# Designing a minibinder for the DnaA C-terminal domain

How does a small protein grip a surface where oily side chains lie among charged and polar ones? Burying the oily groups pays, but a polar group stripped of its water needs a new partner. That is the problem posed by our target, a bacterial chromosomal replication initiator DnaA C-terminal domain-containing protein. All structures and binding effects here are computed, and none is measured.

The target: MRIFVQDQDSGPEGDERILGDSDFVEKVLSQASEQMERRYRLKAEGWTLTKITERVAEIFGIEKDQVVVAGKQPDRVRARSVLAYWAIRELGLTATEVGKYLGLSKSAVSRAATRGQKLIIDQSLSLKE

The starting binder, a 63-residue helical protein: SLQEKIATFVSRVIASAKENSYDLKEALKASGSAKEILKALERFVKNVPKDVQELFEELKAQI

Structure prediction before any mutation:
């Protein structure tokens, strides 16, 4: 009887076979629980998309109605980017939900959230003060 | 990321299930793959917000 040596496929990747790993499932369920807890805490404190809008408007020095209106002015773009990141990360919303609020495609929201994360790190922005 | 999208979908479905959330969580723990997660939640999707239904369809296409 022959014994096969296991392949040395050691490259990390976004392989769809990783999606069937029980460790992946546990990570997904843990992350879902964290999102639920974070969302419940923020809801108990009164946080909504509207309140995040007010917060980013304050941070970037614009009127809150200017945050959700289409426009390429730098402070509006930055405010929407940070809003997209906090809505997804803190409220646990999907890119689709945020896109409906902002009038943006799902892919545009995802790109905005990535830029928002960088802005938050670079400028040490906090949702709650 | 795909992991974050799946986690967001799961959290939204569990929140909508309310009284059924314990049984749903136990079925999810028995799941061994992303496809099994989606299957376990499929019958609850008709009762969730439309944006969550759209996320379900997106995930089905990706997995």
């Amino acid at each position: 009887m022959r014994i096969f040596v296991q392949d040395q496929d050691s490259g990390p990747e976004g392989d769809e076979r990783i999606l069937g790993d029980s460790d992946f499932v546990e990570k997904v369920l843990s992350q879902a629980s964290e999102q639920m807890e974070r969302r419940y805490r923020l809801k108990a404190e009164g946080w909504t998309l509207t309140k995040i809008t007010e917060r980013v408007a304050e941070i970037f020095g614009i009127e809150k109605d200017q945050v959700v209106v289409a426009g390429k002015q730098p402070d509006r773009v930055r405010a929407r980017s940070v809003l997209a990141y906090w809505a997804i990360r803190e409220l646990g919303l999907t890119a689709t939900e945020v896109g409906k609020y902002l009038g943006l495609s799902k892919s545009a929201v995802s790109r905005a959230a990535t830029r928002g994360q960088k802005l938050i790190i670079d400028q040490s922005l906090s949702l709650k003060e | 990321s795909l992991q974050e999208k799946i986690a967001t979908f799961v959290s939204r479905v569990i929140a909508s299930a309310k009284e059924n959330s314990y049984d749903l969580k136990e079925a999810l723990k028995a799941s061994g793959s992303a496809k099994e997660i989606l299957k376990a939640l499929e019958r609850f999707v008709k009762n969730v917000p439309k944006d969550v239904q759209e996320l379900f369809e997106e995930l089905k296409a990706q997995i």

Each candidate is built on the best design so far, the incumbent, and compared with it. Changes always refer to the binder. The first incumbent is the starting design, which has no reliably predicted position on the target.

## The binder's helices and connecting loops

Does S31F, in the loop after helix 2, make the binder less sticky toward the target?

Result: Yes, it is predicted to be less sticky. Phenylalanine offers a large oily ring where serine has a small hydroxyl, but neither version docks convincingly, so no contact explains the difference. The starting design stays.

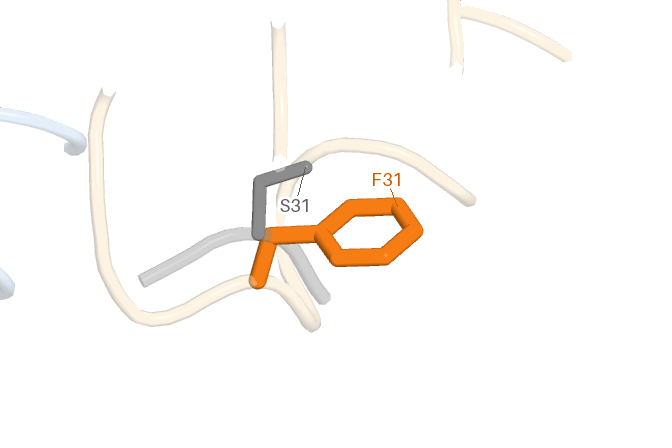
S31F, with no target residue near enough to draw; in close-ups the old side chain is gray, the new one orange and target residues blue. Only one of the repeated predictions is pictured each time, with dashes for its possible hydrogen bonds; the discussion ignores those that don't recur across predictions.

Do G32H and I63V in loops, I37Y in helix 3 and E58V in helix 4 together affect binding?

Result: They seem to, and predicted binding weakens. The candidate adds rings, removes a negative charge and trims the last side chain, yet still finds no dependable placement. We cannot single out a cause.

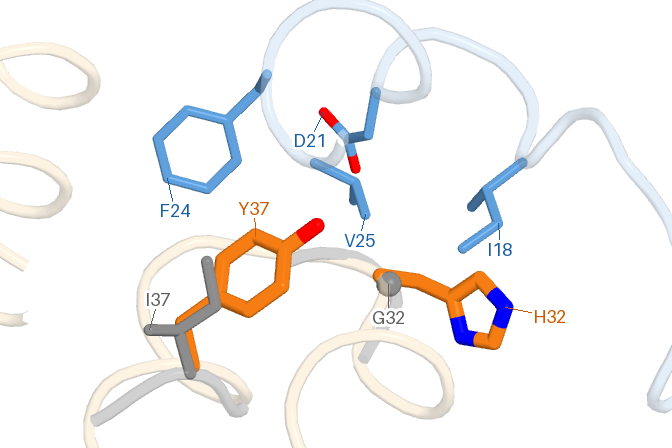
G32H and I37Y with target Ile18, Asp21, Phe24 and Val25, the old binder laid onto the new pose.

Do Q3R and A7V in helix 1, with E54Q and Q62H in helix 4, leave binding better or worse?

Result: Worse, by prediction. Gaining an arginine and losing a glutamate makes the binder more positive, but with its placement still uncertain, no particular interaction can be blamed.

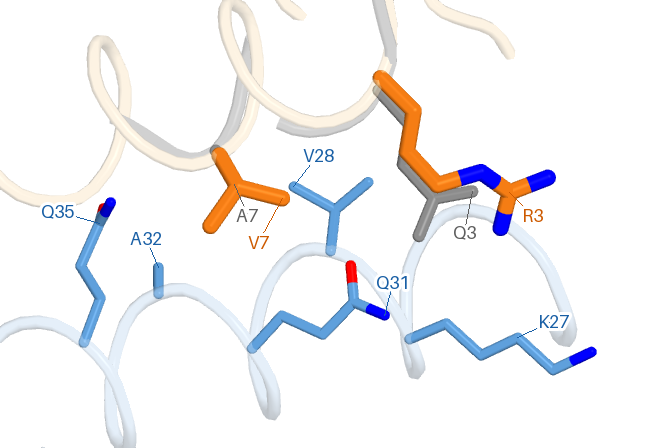
Q3R and A7V with target Lys27, Val28, Gln31, Ala32 and Gln35, the old binder laid onto the new pose.

Is the binder less sticky with A7I and S11W in helix 1, K29L in helix 2 and D51T in helix 4?

Result: Yes, the model makes it less sticky. These changes add plenty of oily surface without producing a credible complex, so there are no contacts to interpret. The starting design remains the incumbent.

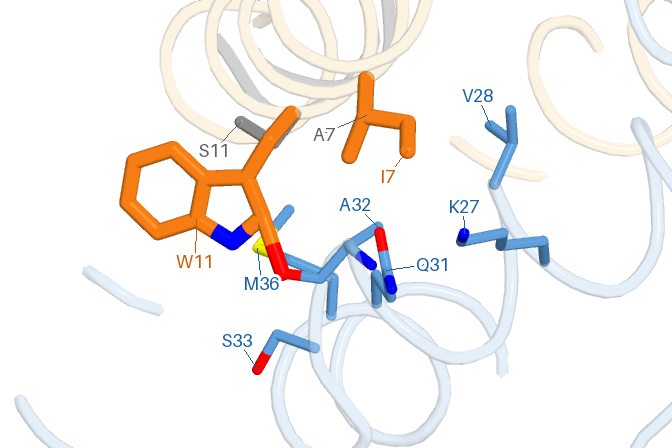
S11W and A7I with target Lys27, Val28, Gln31, Ala32, Ser33 and Met36, the old binder laid onto the new pose.

## Helix 1 and the binder's C-terminus

Does T8D, in helix 1, affect how the binder binds?

Result: It seems to, and predicted binding improves greatly. With threonine there is no trustworthy placement. With aspartate the binder docks, and Asp8 forms salt bridges with target Arg39 and Arg89. A negative carboxylate complements those positive side chains as a neutral hydroxyl cannot, and it plausibly fixes where the whole helix lies. T8D is carried forward in a new incumbent.

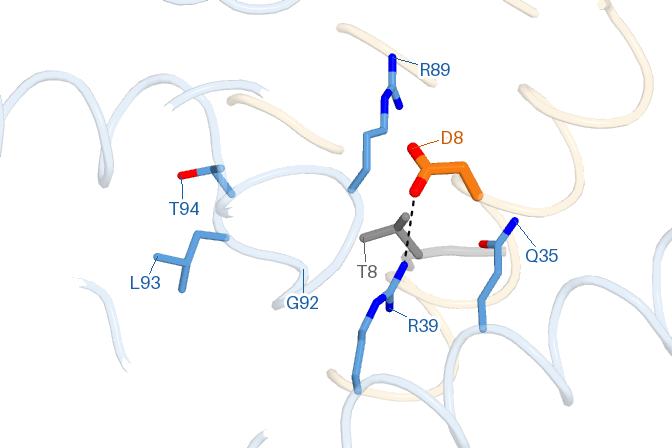
T8D with target Gln35, Arg39, Arg89, Gly92, Leu93 and Thr94.

Does I63K, at the binder's very end, leave binding better or worse than the incumbent's?

Result: Worse, in the model. Ile63 rests against target Leu19, whereas lysine finds no lasting partner. Binder Leu2 and Ala34 also lose Leu19, including Ala34's backbone hydrogen bond, although binder Gln3 gains packing against target Lys27. A charged end seems a poor fit for this oily cluster, so isoleucine stays.

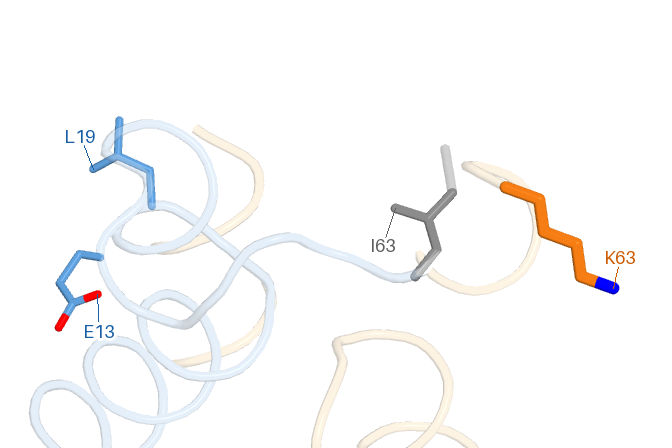
I63K with target Glu13 and Leu19.

## Helices 1 and 2 and other positions along the chain

With Q3L, E4D and R12Y in helix 1 and A30V in helix 2, does the binder become less sticky?

Result: Yes, it is predicted to be far less sticky, and it no longer docks reliably. In the incumbent, Gln3 lies against target Phe24 and hydrogen-bonds to target Gln31. Binder Arg12, despite like charges nearby at target Arg39 and Arg89, hydrogen-bonds to the target backbone at Ile88, Gly92 and Leu93. Leucine has no side-chain group for such bonds, and tyrosine cannot match arginine's several donors. Either loss could matter, as could disturbing Ala30's backbone bond to target Arg2; Glu4 only grazes the target.

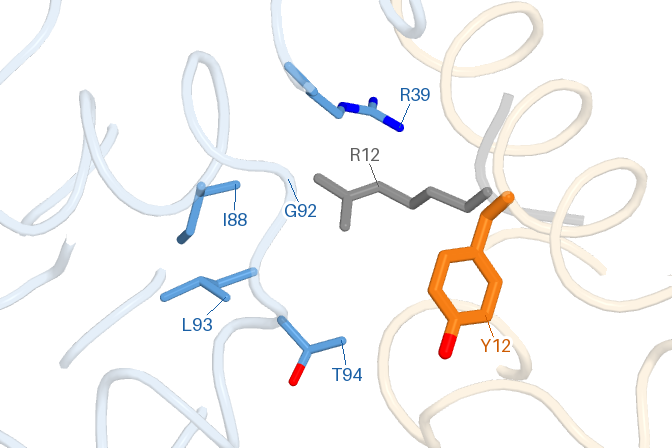
R12Y with target Arg39, Ile88, Gly92, Leu93 and Thr94, the variant laid onto the earlier design's pose.

Do K29Q in helix 2, A34V in helix 3, and the loop changes S31Y and P49Y affect binding?

Result: They seem to: predicted binding weakens sharply, and the placement becomes uncertain. Lys29, Ser31 and Pro49 only brush the target, but Ala34 nestles against target Leu19, backbone bonded to backbone. A branched valine may crowd that close approach, though the bulky tyrosines could equally be responsible.

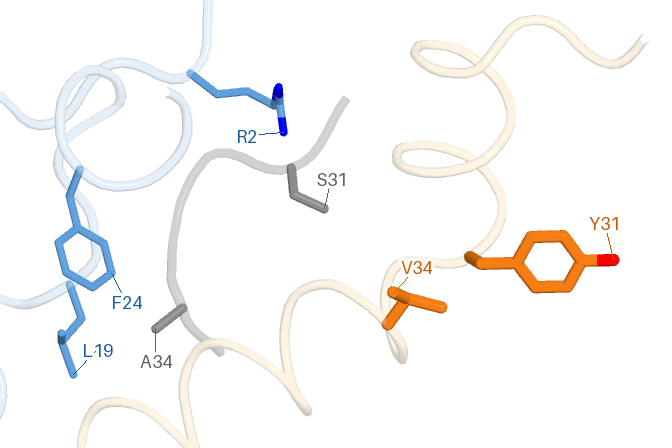
S31Y and A34V with target Arg2, Leu19 and Phe24, the variant laid onto the earlier design's pose.

Do E4N in helix 1, K29I and A30S in helix 2, and D51Q in helix 4 leave binding better or worse?

Result: Far worse, by prediction, with no credible docking. Asp51 has the richest contacts of these residues: it lies against target Thr94 and Lys106 and hydrogen-bonds to Ala95 and Thr96. Longer, uncharged glutamine may fit that polar niche badly. This remains a suspicion, since Ala30, bonded to target Arg2, and the peripheral Glu4 and Lys29 change too.

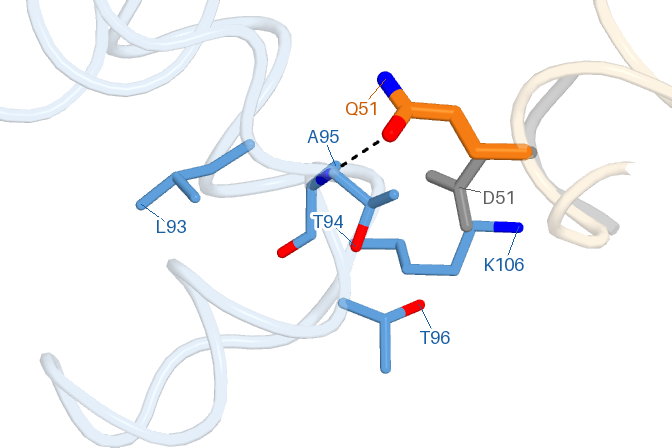
D51Q with target Leu93, Thr94, Ala95, Thr96 and Lys106.

## The C-terminus and helix 3

Does I63H make the binder less sticky?

Result: Yes, much less sticky in the model. Like lysine, histidine gives up the contact with target Leu19, and binder Ala34 again loses its packing and backbone bond there. New packing between binder Ile37 and target Phe24 does not compensate. Both substitutions suggest that a polar end unsettles this corner, though the contacts do not explain why histidine costs more.

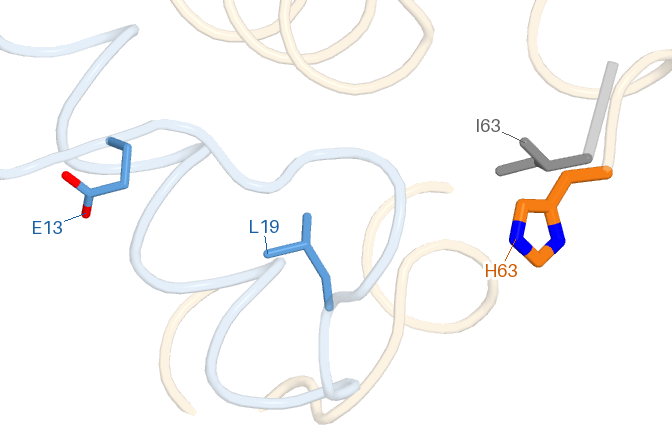
I63H with target Glu13 and Leu19.

Do L28Q in helix 2, E36L and I37S in helix 3, and the terminal I63L affect binding?

Result: They seem to, with a steep fall in predicted binding and no dependable placement. Binder Leu28 covers target Leu29, and binder Ile37 covers target Val25, so making both polar probably spoils an oily contact surface. Glu36 has no steady partner to lose. In this company we cannot tell whether leucine could replace Ile63 against target Leu19.

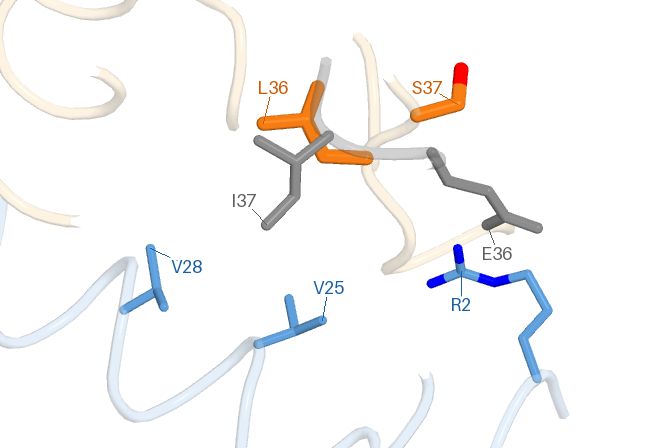
E36L and I37S with target Arg2, Val25 and Val28, the variant laid onto the earlier design's pose.

## Charged positions on helices 1 and 4

Does D8Q, in helix 1, leave binding better or worse?

Result: Far worse, according to the model. The salt bridges to target Arg39 and Arg89 go, and so does reliable docking. Glutamine can hydrogen-bond, as the original threonine can, but neither carries a charge. The likely lesson is that polarity alone does not satisfy these arginines. Asp8 stays.

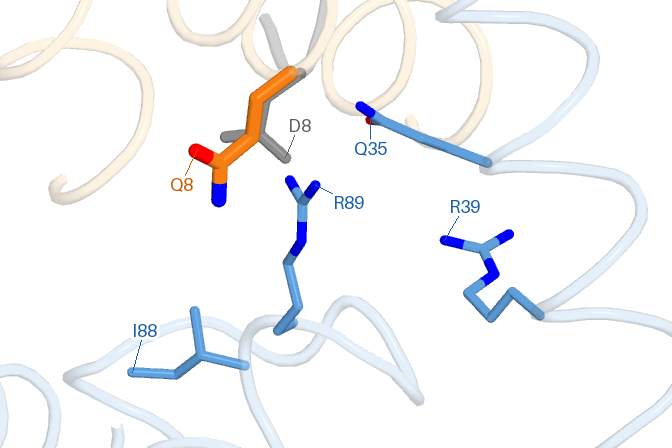
D8Q with target Gln35, Arg39, Ile88 and Arg89.

Does E54H, in helix 4, make the binder less sticky?

Result: Yes, it is expected to be less sticky. Glu54 forms a salt bridge with target Lys106, which the largely neutral histidine merely grazes. Elsewhere, binder Leu2 and Ala34 lose target Leu19, while binder Gln3, Ala34 and Asp51 gain contacts with target Lys27, Phe24 and Thr94, respectively. The lost charge pair is the simplest explanation, though this wider shift may contribute. Glutamate stays.

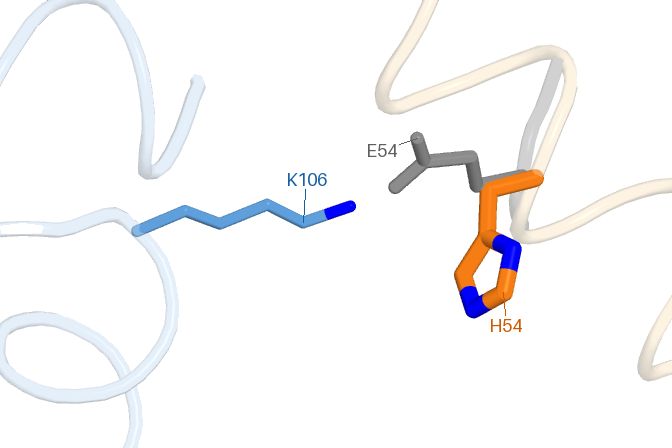
E54H with target Lys106.

## Helices 1 and 2 and the loop that follows

Do I6L in helix 1, S21A and K25R in helix 2, and S31A in the loop affect binding?

Result: They seem to, and predicted binding improves. Ile6 touches target Phe24 and Val28, whereas Leu6 keeps only Val28. Position 21 has no steady partner either way, Arg25 newly brushes target Met36, and position 31 still skims target Val25. These contacts hardly explain the gain. Leucine and alanine favor helices more than isoleucine and serine do, so a steadier binder is possible, but no single change can take the credit. All four are carried forward in the new incumbent.

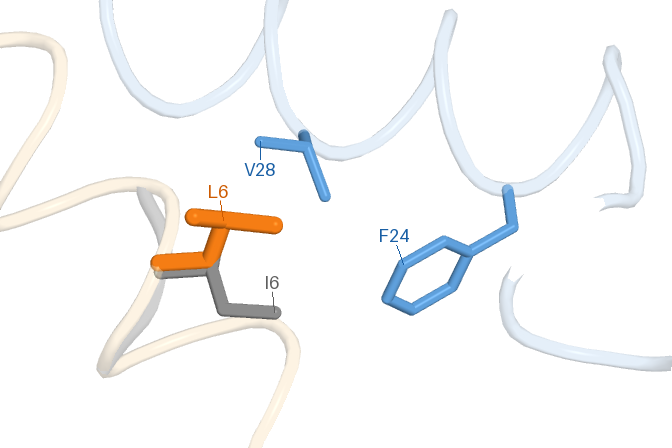
I6L with target Phe24 and Val28.

Does E26Q, in helix 2, leave binding better or worse?

Result: Neither; predicted binding looks about equal. Glutamate and glutamine both lack a lasting target contact here, which is probably why this charge is dispensable. The incumbent stays, with Glu26.

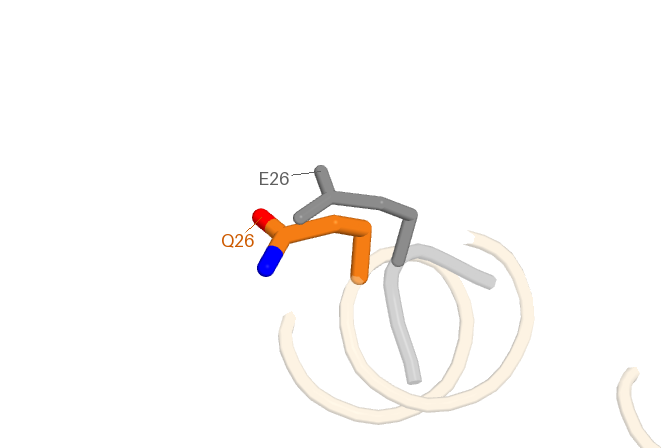
E26Q, with no target residue near enough to draw.

With E4D, L6M and D8S in helix 1 and A31Q in the loop, does the binder become less sticky?

Result: Yes, far less sticky by prediction. Asp4 gains a hydrogen bond to target Gln31, Met6 reaches target Phe24 as well as Val28, and the binder's new Gln31 still skims target Val25. But Ser8 only grazes target Gln35, and the arginine salt bridges are gone. Binder Ala7 also loses target Val28 and Ala32, and binder Arg12 loses its bond to target Ile88. Given what D8Q does alone, the missing charge is the likeliest cause.

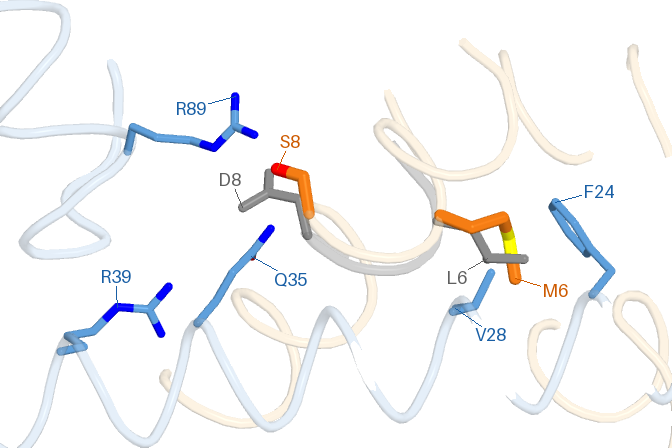
L6M and D8S with target Phe24, Val28, Gln35, Arg39 and Arg89.

Do Q3Y in helix 1, A31P in the loop, A34S in helix 3 and D51L in helix 4 affect binding?

Result: They seem to: predicted binding drops steeply, and no convincing complex forms. Leucine cannot reproduce Asp51's hydrogen bonds to target Thr96 or its salt bridge with target Lys106. Tyrosine may not fit where Gln3 meets target Phe24 and Gln31, serine puts a hydroxyl beside target Leu19, and proline constrains the loop. Any of these could contribute, and none is kept.

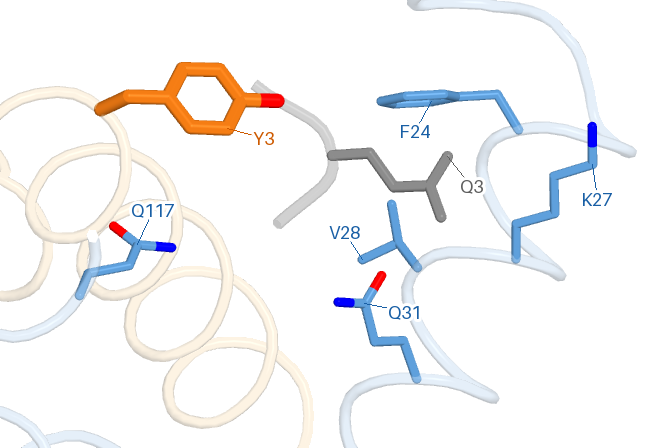
Q3Y with target Phe24, Lys27, Val28, Gln31 and Gln117, the variant laid onto the earlier design's pose.

## The whole interface

The best design carries T8D together with I6L, S21A, K25R and S31A. Its interface is confidently modelled, and its predicted binding is far better than the starting design's.

Its sequence: SLQEKLADFVSRVIASAKENAYDLREALKAAGSAKEILKALERFVKNVPKDVQELFEELKAQI

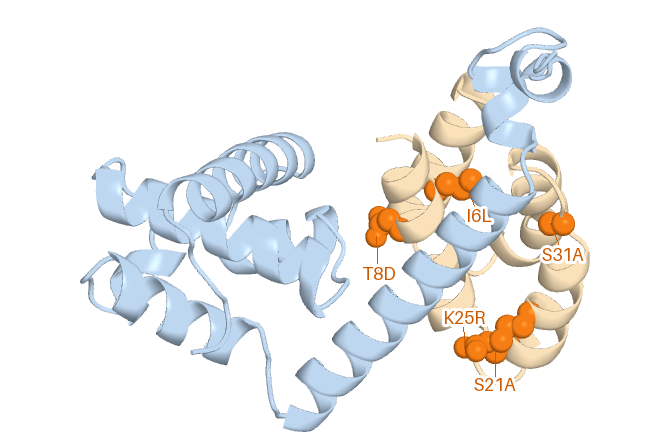
The final complex, with the target pale blue, the binder pale orange and side chains that differ from the start as orange spheres.

So what does this target want? Above all, the predictions favor a negative charge at binder position 8, with aspartate facing target Arg39 and Arg89. Single changes also support Glu54 opposite target Lys106 and the oily Ile63 against target Leu19.

The other preferences are inferred from modelled contacts and grouped changes. Binder Leu6, Ala7, Val10, Ile14, Leu28 and Ile37 supply nonpolar cover for the target helix bearing Val25, Val28, Leu29, Ala32 and Met36, while binder Leu2 and the small Ala34 close around target Leu19. Polar partners complete the fit: binder Gln3 for target Gln31, Ser11 for Gln35 and Arg39, Arg12 for the backbone at Ile88, Gly92 and Leu93, and Asp51 for Thr96 and Lys106.

The predictions argue against neutral replacements for Asp8 or Glu54, a polar residue at position 63, and adding oily bulk at the expense of well-placed hydrogen bonds and charge pairs.